# A Minibinder Against the SprT-like Domain-Containing Protein from Spirosoma

Target, SprT-like domain-containing protein (possibly one domain of it): MPKLIEKSRRFIIELTPYNRQLYVSIAESDQRFKDGLLRFMDESLVEEWVELIGPQLPYQDGRTAAIRGSGIVLRLREFPTHNKHLSVIAHEVFHVVEFLFHSINLPHNAEISSEAWAYMVAYVHHEIYQQIWPPKE

Starting binder, 89 residues: MSKFEEAVKALVKAFFDAVKRAKKAFEEYGKRKASRKANAIYDEMVDRLEEELEKYADKVDERERETALTFAKQLAEKYLDEVDEISSR

Modelled complex:
């Protein structure tokens, strides 16, 4: 049957143990994205996030950005339903971990940090999938 | 009561049932687990809203169907706003 109501998501992932947060917004209008951010961060920063991520989303399947001192934001244009959306998520999750480790000066280096990178990529994927496809009650 | 009024009442009931379940989840669980449960409840509520719209689709006129659909979409968005308010406490 055709879908009449498009689903969306908004949630925060704690990036443990680094004391950083990832804000995730999926399939939300620019206005709802802004409204969601206003509940979680200072109004002065929300306009900066909206300017950074909002105008580009209609032309991109996903977007990840970081604002110094405030956190990391991941936006997806569409609710994930097919394999192509998993590829978009993988692309964006790499950027999330890249921003996270940059913020703590941990370079991506096979001899120094590869296991920390591998762990965080897997962790972030797991947390996102738990919110997108939560177990039924 | 008209068929349109019946449809609107059914949509509102689906919304309030979902909000009540979400509040209970945040009372019983930590924020992380309650957030996942609230998203599962959202998905079930959206399915229920669509079921009610389909149930009444041939019992109301075209304007009434469009109004009910618009209202159902507003309820789905309102649910997410309610969850944000609950989780911020």
């Amino acid at each position: 049957m055709p879908k009449l109501i498009e689903k969306s998501r908004r949630f925060i992932i704690e990036l443990t143990p680094y004391n950083r947060q990832l804000y995730v917004s999926i399939a939300e209008s620019d206005q709802r994205f802004k409204d969601g951010l206003l509940r979680f961060m200072d109004e002065s920063l929300v306009e900066e996030w909206v300017e950074l991520i909002g105008p580009q989303l209609p032309y991109q399947d996903g977007r990840t950005a970081a604002i110094r001192g405030s956190g990391i934001v991941l936006r997806l244009r569409e609710f994930p339903t097919h394999n192509k959306h998993l590829s978009v998520i993988a692309h964006e999750v790499f950027h999330v971990v890249e921003f996270l480790f940059h913020s703590i000066n941990l370079p991506h280096n096979a001899e120094i940090s590869s296991e920390a990178w591998a762990y965080m990529v897997a962790y972030v994927h797991h947390e996102i999938y738990q919110q997108i496809w939560p177990p039924k009650e | 009561m008209s068929k349109f009024e019946e449809a609107v009442k059914a949509l509102v009931k689906a919304f309030f049932d979902a909000v009540k379940r979400a509040k209970k989840a945040f009372e019983e669980y930590g924020k992380r687990k309650a957030s996942r449960k609230a998203n599962a409840i959202y998905d079930e509520m959206v399915d229920r809203l669509e079921e009610e719209l389909e149930k009444y689709a041939d019992k109301v006129d075209e304007r009434e169907r469009e109004t009910a659909l618009t209202f159902a979409k507003q309820l789905a968005e309102k649910y997410l706003d309610e969850v944000d308010e609950i989780s911020s406490r």

Every structure here is computed, and so is every verdict on binding, which reflects how a structure prediction model rates the interface; nothing has been measured.

## Leucine in place of Ser88

Problem: Ser88 sits in the loop after the binder's third helix. Would you expect leucine in place of Ser88 to help this binder engage the target?

Solution: Yes, it is predicted to help, and Leu88 joins the parent sequence. Ser88 has no steady partner on the target. Leu88 packs against target Arg39 and Phe40, probably because a larger, greasy side chain offers them more surface. Nearby, binder Asp81 gains a salt bridge with target Arg39, and the backbone of binder Glu77 hydrogen-bonds to target Arg32.

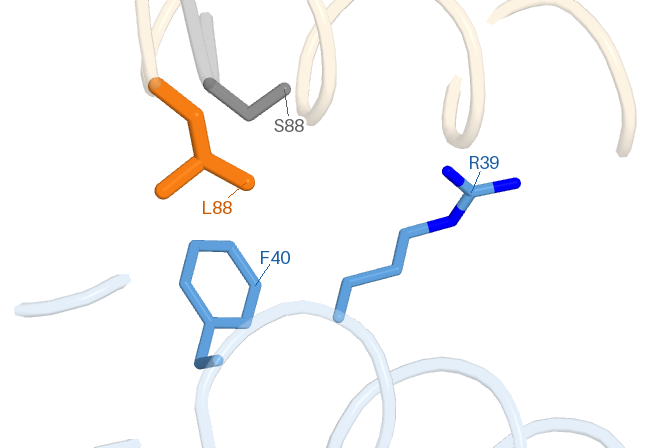
Leucine in place of Ser88, with the old side chain gray, the new one orange and target residues Arg39 and Phe40 blue. Dashes in these pictures mark polar contacts in a single prediction; a bond that most other predictions lack is treated as absent in the text.

## Leucine in place of Lys73

Problem: Lys73 lies on the binder's third helix. Describe how the variant with leucine in place of Lys73 binds the target compared with the parent sequence.

Solution: It is predicted to bind more weakly, so Lys73 stays. The contacts don't explain why. Lys73 makes only light contact with target Leu4 and Ile5, while Leu73 packs properly against Ile5. A visible gain in greasy contact is evidently no guarantee of a better prediction.

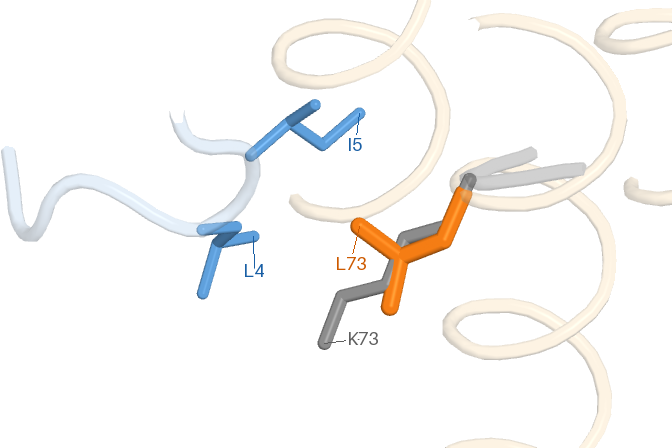
Leucine in place of Lys73, beside target residues Leu4 and Ile5.

## Asparagine in place of Arg36 and phenylalanine in place of Glu50

Problem: Both residues are on the binder's second helix. Good or bad for binding: asparagine in place of Arg36 together with phenylalanine in place of Glu50?

Solution: Bad, by a large predicted margin, and neither swap is kept. Arg36 packs against target Gln130, and the shorter Asn36 only grazes that area. Glu50 packs along target Lys3, Leu4 and Ile5 and hydrogen-bonds to the backbone of Leu4 and Ile5; Phe50 keeps only packing on Leu4. One likely factor is that phenylalanine's side chain cannot hydrogen-bond as glutamate's does, but the pair can't be separated.

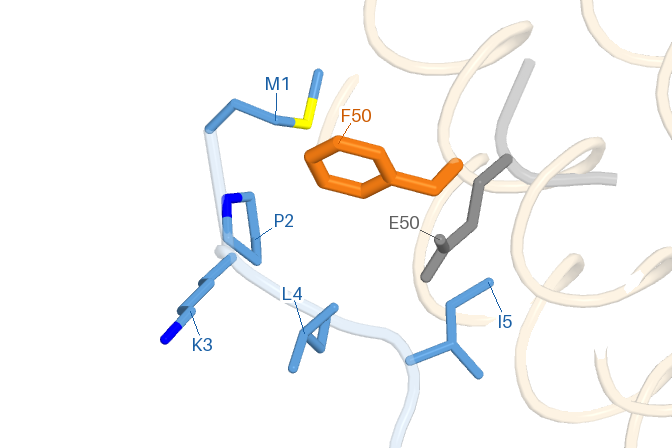
Phenylalanine in place of Glu50, near target residues Met1, Pro2, Lys3, Leu4 and Ile5.

## Glutamate in place of Leu80

Problem: Leu80 is on the third helix, close to target Ser8, Arg10 and Arg32. Does glutamate in place of Leu80 strengthen or weaken the complex with the target?

Solution: It is predicted to weaken it greatly, so Leu80 remains. Leu80 itself makes only slight contact with those residues, yet with Glu80 the model finds no placement it trusts. An acid near arginines might sound attractive, and the contacts give no reason for the failure.

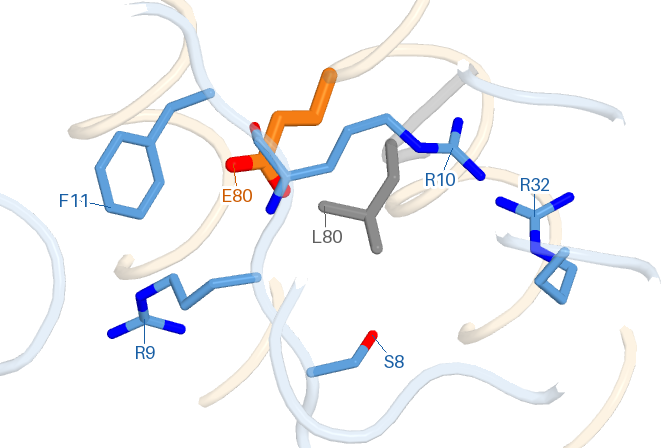
Glutamate in place of Leu80, with the variant laid onto the earlier design's pose, near target residues Ser8, Arg9, Arg10, Phe11 and Arg32.

## Alanine in place of Glu50 and isoleucine in place of Leu53

Problem: These neighbors face the target's first residues from the second helix. Relative to the parent sequence, is the variant with alanine in place of Glu50 and isoleucine in place of Leu53 a tighter or a looser binder of the target?

Solution: Neither; predicted affinity is about the same, and the parent sequence is unchanged. Ala50 gives up the hydrogen bonds to the backbone of target Leu4 and Ile5, keeping only packing on Leu4. Ile53 packs on Leu4 just as Leu53 does, as might be expected of two greasy side chains of equal size. Binder Glu54 also comes to rest on Leu4, which may offset part of the loss.

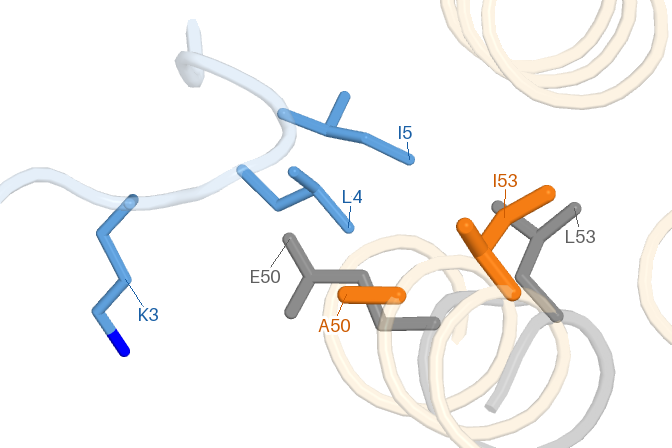
Alanine in place of Glu50 and isoleucine in place of Leu53, near target residues Lys3, Leu4 and Ile5.

## Aspartate in place of Glu54

Problem: Glu54 sits further along the second helix. Give me a call on aspartate in place of Glu54: keep, cut, or indifferent?

Solution: Indifferent; predicted binding is flat, and Glu54 stays. Glu54 packs against target Met1, whereas Asp54, with the same charge on a shorter side chain, has no steady partner. That contact seems to carry little weight in the prediction.

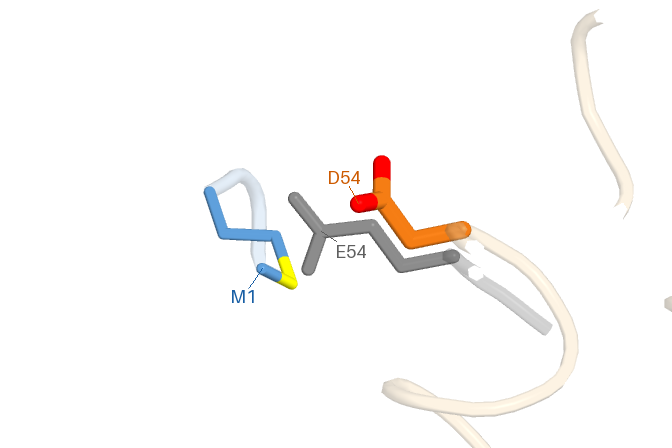
Aspartate in place of Glu54, near target residue Met1.

## Glutamate in place of Asp81

Problem: Asp81 is on the third helix, facing a group of target arginines. Would you expect glutamate in place of Asp81 to help this binder engage the target?

Solution: No, predicted engagement seems about unchanged, and Asp81 is retained. Asp81 forms salt bridges with target Arg10, Arg32 and Arg39, while Glu81 makes only loose contact with Arg32. Binder Asp84 picks up a salt bridge with Arg32, though contacts from binder Arg32, Ser35 and Arg36 disappear. Keeping a negative charge here may be what holds the prediction level.

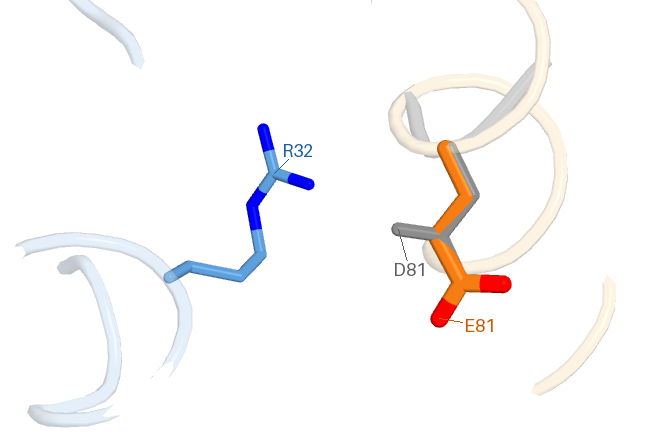
Glutamate in place of Asp81, with the old binder laid onto the new pose, near target residue Arg32.

## Glutamine in place of Leu80

Problem: Position 80 comes up again, this time with a polar, uncharged side chain. Describe how the variant with glutamine in place of Leu80 binds the target compared with the parent sequence.

Solution: It is predicted to bind more tightly, and Gln80 joins Leu88 in the parent sequence. Where Leu80 makes only slight contact, Gln80 hydrogen-bonds to target Ser8, at both its side chain and its backbone. The likely reason is polarity: glutamine can hydrogen-bond to a serine and leucine's side chain cannot.

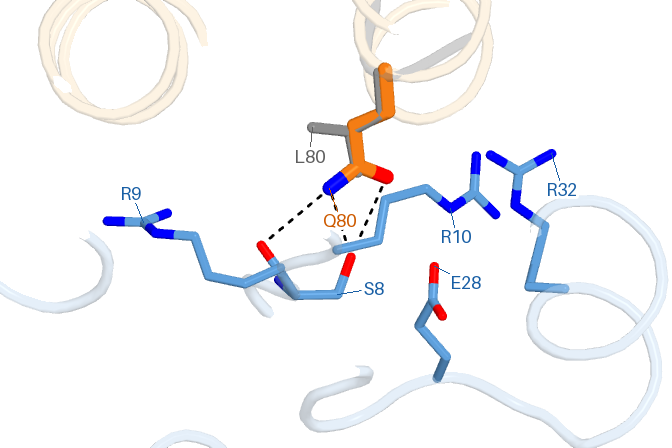
Glutamine in place of Leu80, near target residues Ser8, Arg9, Arg10, Glu28 and Arg32.

## Arginine in place of Lys37

Problem: Lys37 lies near the start of the second helix. Good or bad for binding: arginine in place of Lys37?

Solution: Neither good nor bad; the prediction is about the same, and Lys37 stays. Lys37 forms a salt bridge with target Glu137. Arg37 keeps it and adds some packing on the same residue, so the positive charge is probably what counts.

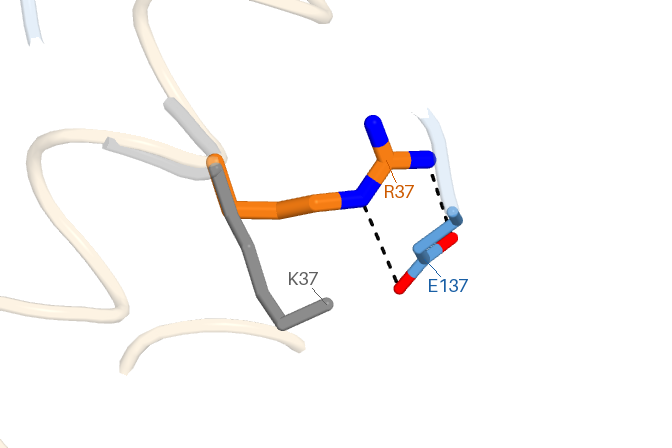
Arginine in place of Lys37, near target residue Glu137.

## Glutamate in place of Lys37

Problem: The same position now has its charge reversed. Does glutamate in place of Lys37 strengthen or weaken the complex with the target?

Solution: It is predicted to weaken it, so Lys37 is kept. The salt bridge with target Glu137 is gone, and Glu37 finds no steady partner. Two negative charges repel, which probably accounts for the loss.

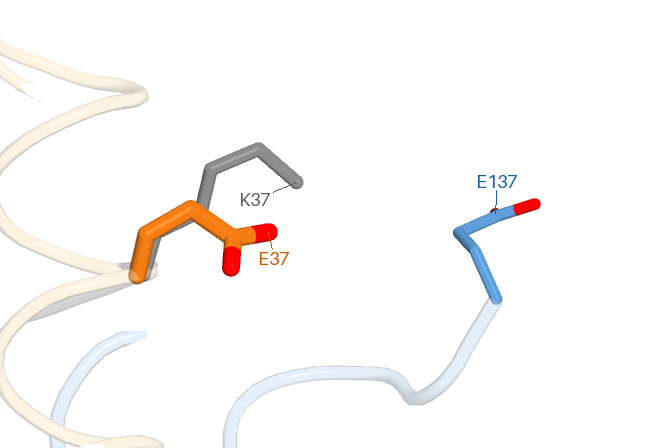
Glutamate in place of Lys37, near target residue Glu137.

## Glutamate in place of Arg36 and glycine in place of Asp81

Problem: One swap is on the second helix, the other on the third. Relative to the parent sequence, is the variant with glutamate in place of Arg36 and glycine in place of Asp81 a tighter or a looser binder of the target?

Solution: Looser, by a large predicted margin, and neither swap is carried forward. The parent sequence has Arg36 packed on target Gln130 and Asp81 bridged to target Arg10, Arg32 and Arg39. The variant has no trustworthy pose. Glycine has no side chain to pair with arginines, a probable contributor, but the two swaps were not tested apart.

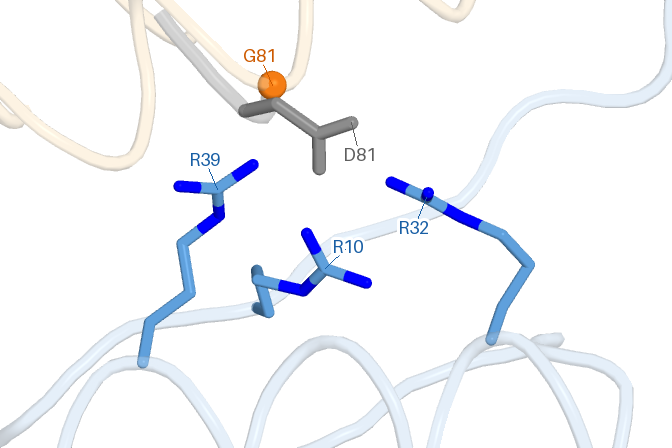
Glycine in place of Asp81, with the variant laid onto the earlier design's pose, near target residues Arg10, Arg32 and Arg39.

## Tyrosine in place of Gln80 and phenylalanine in place of Asp81

Problem: Two adjacent third-helix residues become aromatic. Give me a call on tyrosine in place of Gln80 with phenylalanine in place of Asp81: keep, cut, or indifferent?

Solution: Cut; predicted binding worsens greatly, and the parent sequence keeps Gln80 and Asp81. Those residues supply the hydrogen bonds to target Ser8 and the salt bridges to the arginines. No confident placement survives the double swap. Phenylalanine's lack of charge probably matters, though the share due to each swap is unknown.

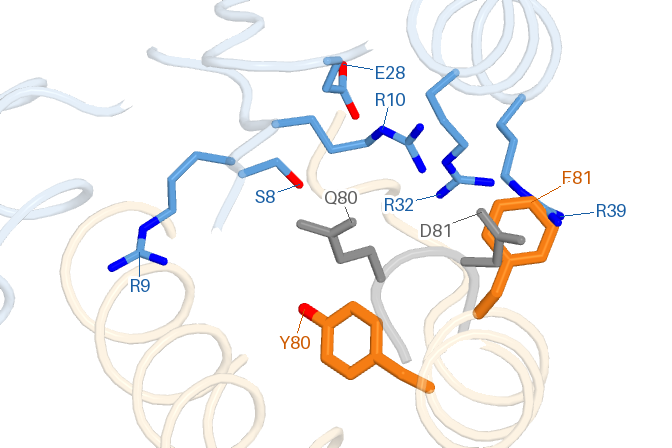
Tyrosine in place of Gln80 and phenylalanine in place of Asp81, with the variant laid onto the earlier design's pose, near target residues Ser8, Arg9, Arg10, Glu28, Arg32 and Arg39.

## Arginine in place of Tyr42

Problem: Tyr42 sits mid-way along the second helix. Would you expect arginine in place of Tyr42 to help this binder engage the target?

Solution: No, it is predicted to hinder engagement severely, so Tyr42 stays. Tyr42 packs on target Lys7 and hydrogen-bonds to the backbone of Ser8. Arg42 still hydrogen-bonds to Ser8 but lies close to target Arg9, and repulsion between like charges is a plausible cause. Binder Asp43 loses its salt bridge with Lys7, and Gln80 its hydrogen bonds to Ser8.

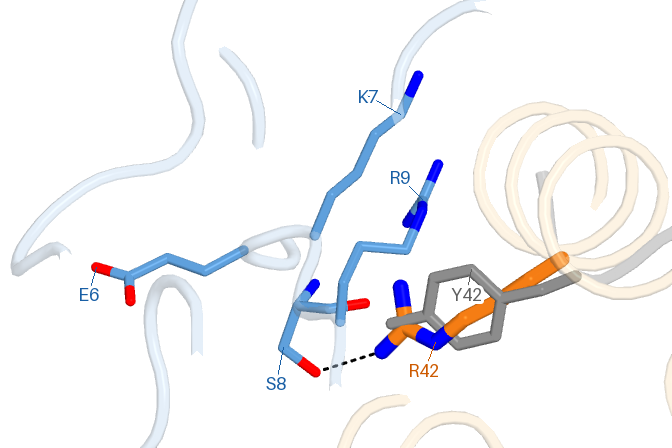
Arginine in place of Tyr42, near target residues Glu6, Lys7, Ser8 and Arg9.

## Glutamine in place of Asp81

Problem: This swap removes the charge at position 81 but keeps a polar side chain. Describe how the variant with glutamine in place of Asp81 binds the target compared with the parent sequence.

Solution: It is predicted to bind more weakly, and Asp81 is kept. The salt bridges to target Arg10, Arg32 and Arg39 give way to loose contact with Arg32 and Arg39. Neutral glutamine cannot form a salt bridge, the likeliest reason. Contacts from binder Arg36, Asn39 and Glu77 fade too.

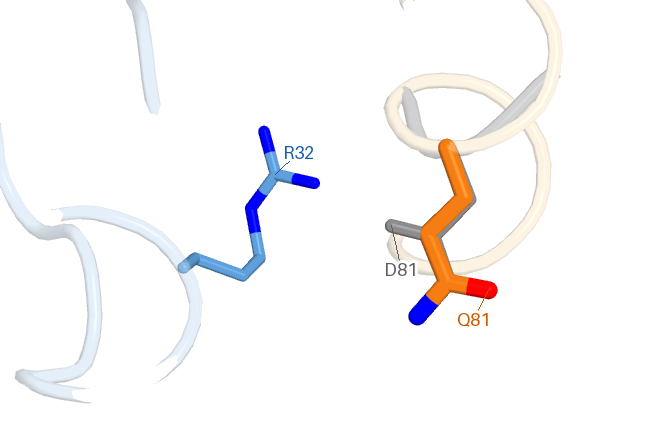
Glutamine in place of Asp81, with the old binder laid onto the new pose, near target residue Arg32.

## Asparagine in place of Glu50 and aspartate in place of Glu85

Problem: Both swaps shorten an acidic residue's side chain, and the first also removes its charge. Good or bad for binding: asparagine in place of Glu50 with aspartate in place of Glu85?

Solution: Good, by prediction, and both join the parent sequence. Asn50 still packs on target Leu4 and hydrogen-bonds to the backbone of Ile5. Asp85 keeps the salt bridge with target Arg39, as its retained charge allows. Binder Ala57 now packs on target Pro2 and Leu69 on Lys3, while Leu53 lets go of Leu4. Which swap brings the benefit is unresolved.

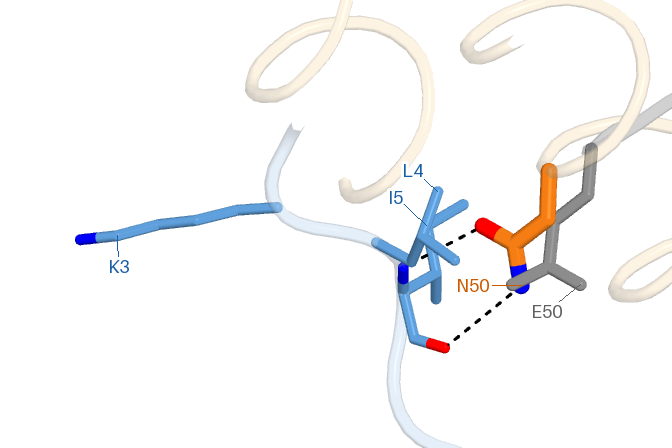
Asparagine in place of Glu50, near target residues Lys3, Leu4 and Ile5.

## Tryptophan in place of Tyr42 and phenylalanine in place of Leu69

Problem: Two side chains grow larger, one on each of the second and third helices. Does tryptophan in place of Tyr42 with phenylalanine in place of Leu69 strengthen or weaken the complex with the target?

Solution: It is predicted to weaken it greatly, and neither swap is kept. Trp42 still packs on target Lys7 but loses Tyr42's hydrogen bond to the backbone of Ser8, and Gln80 loses its own bond to that backbone. Phe69 even adds packing on Ile5. Extra bulk may fit poorly here, but the contacts don't settle which swap does the harm.

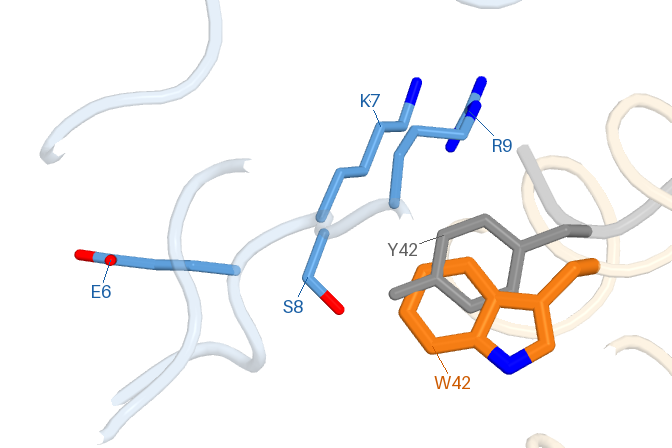
Tryptophan in place of Tyr42, near target residues Glu6, Lys7, Ser8 and Arg9.

## The best design overall

The last parent sequence, carrying Leu88, Gln80, Asn50 and Asp85, is the best of all, with predicted binding far better than the start's.

Final binder: MSKFEEAVKALVKAFFDAVKRAKKAFEEYGKRKASRKANAIYDEMVDRLNEELEKYADKVDERERETALTFAKQLAEKYQDEVDDISLR

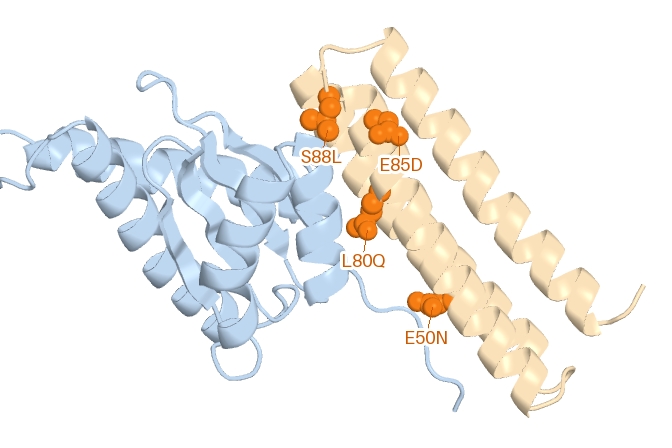
The whole final complex, with the target pale blue, the binder pale orange and the side chains that differ from the start shown as orange spheres.

## What this target wants from a binder

The predictions favor negative charge facing target Arg10, Arg32 and Arg39. At position 81, aspartate and glutamate score alike, glutamine does worse, and glycine and phenylalanine appear only in failed pairs. Asp85 keeps a salt bridge with Arg39.

Beside target Ser8, they favor glutamine at position 80 over leucine, and glutamate is best avoided. Tyr42 is worth keeping: arginine there is strongly disfavored, and tryptophan fails in a pair. Near target Glu137, position 37 needs a positive charge, from lysine or arginine.

Greasy surface helps at position 88, against Arg39 and Phe40, but not at position 73, where lysine is preferred to leucine. Along target Leu4 and Ile5, position 50 tolerates change: asparagine arrives with a gain and alanine with no change, while phenylalanine belongs to a failed pair, each alongside another swap. Arg36 is best left alone, with doubt, since both replacements were tested only in company.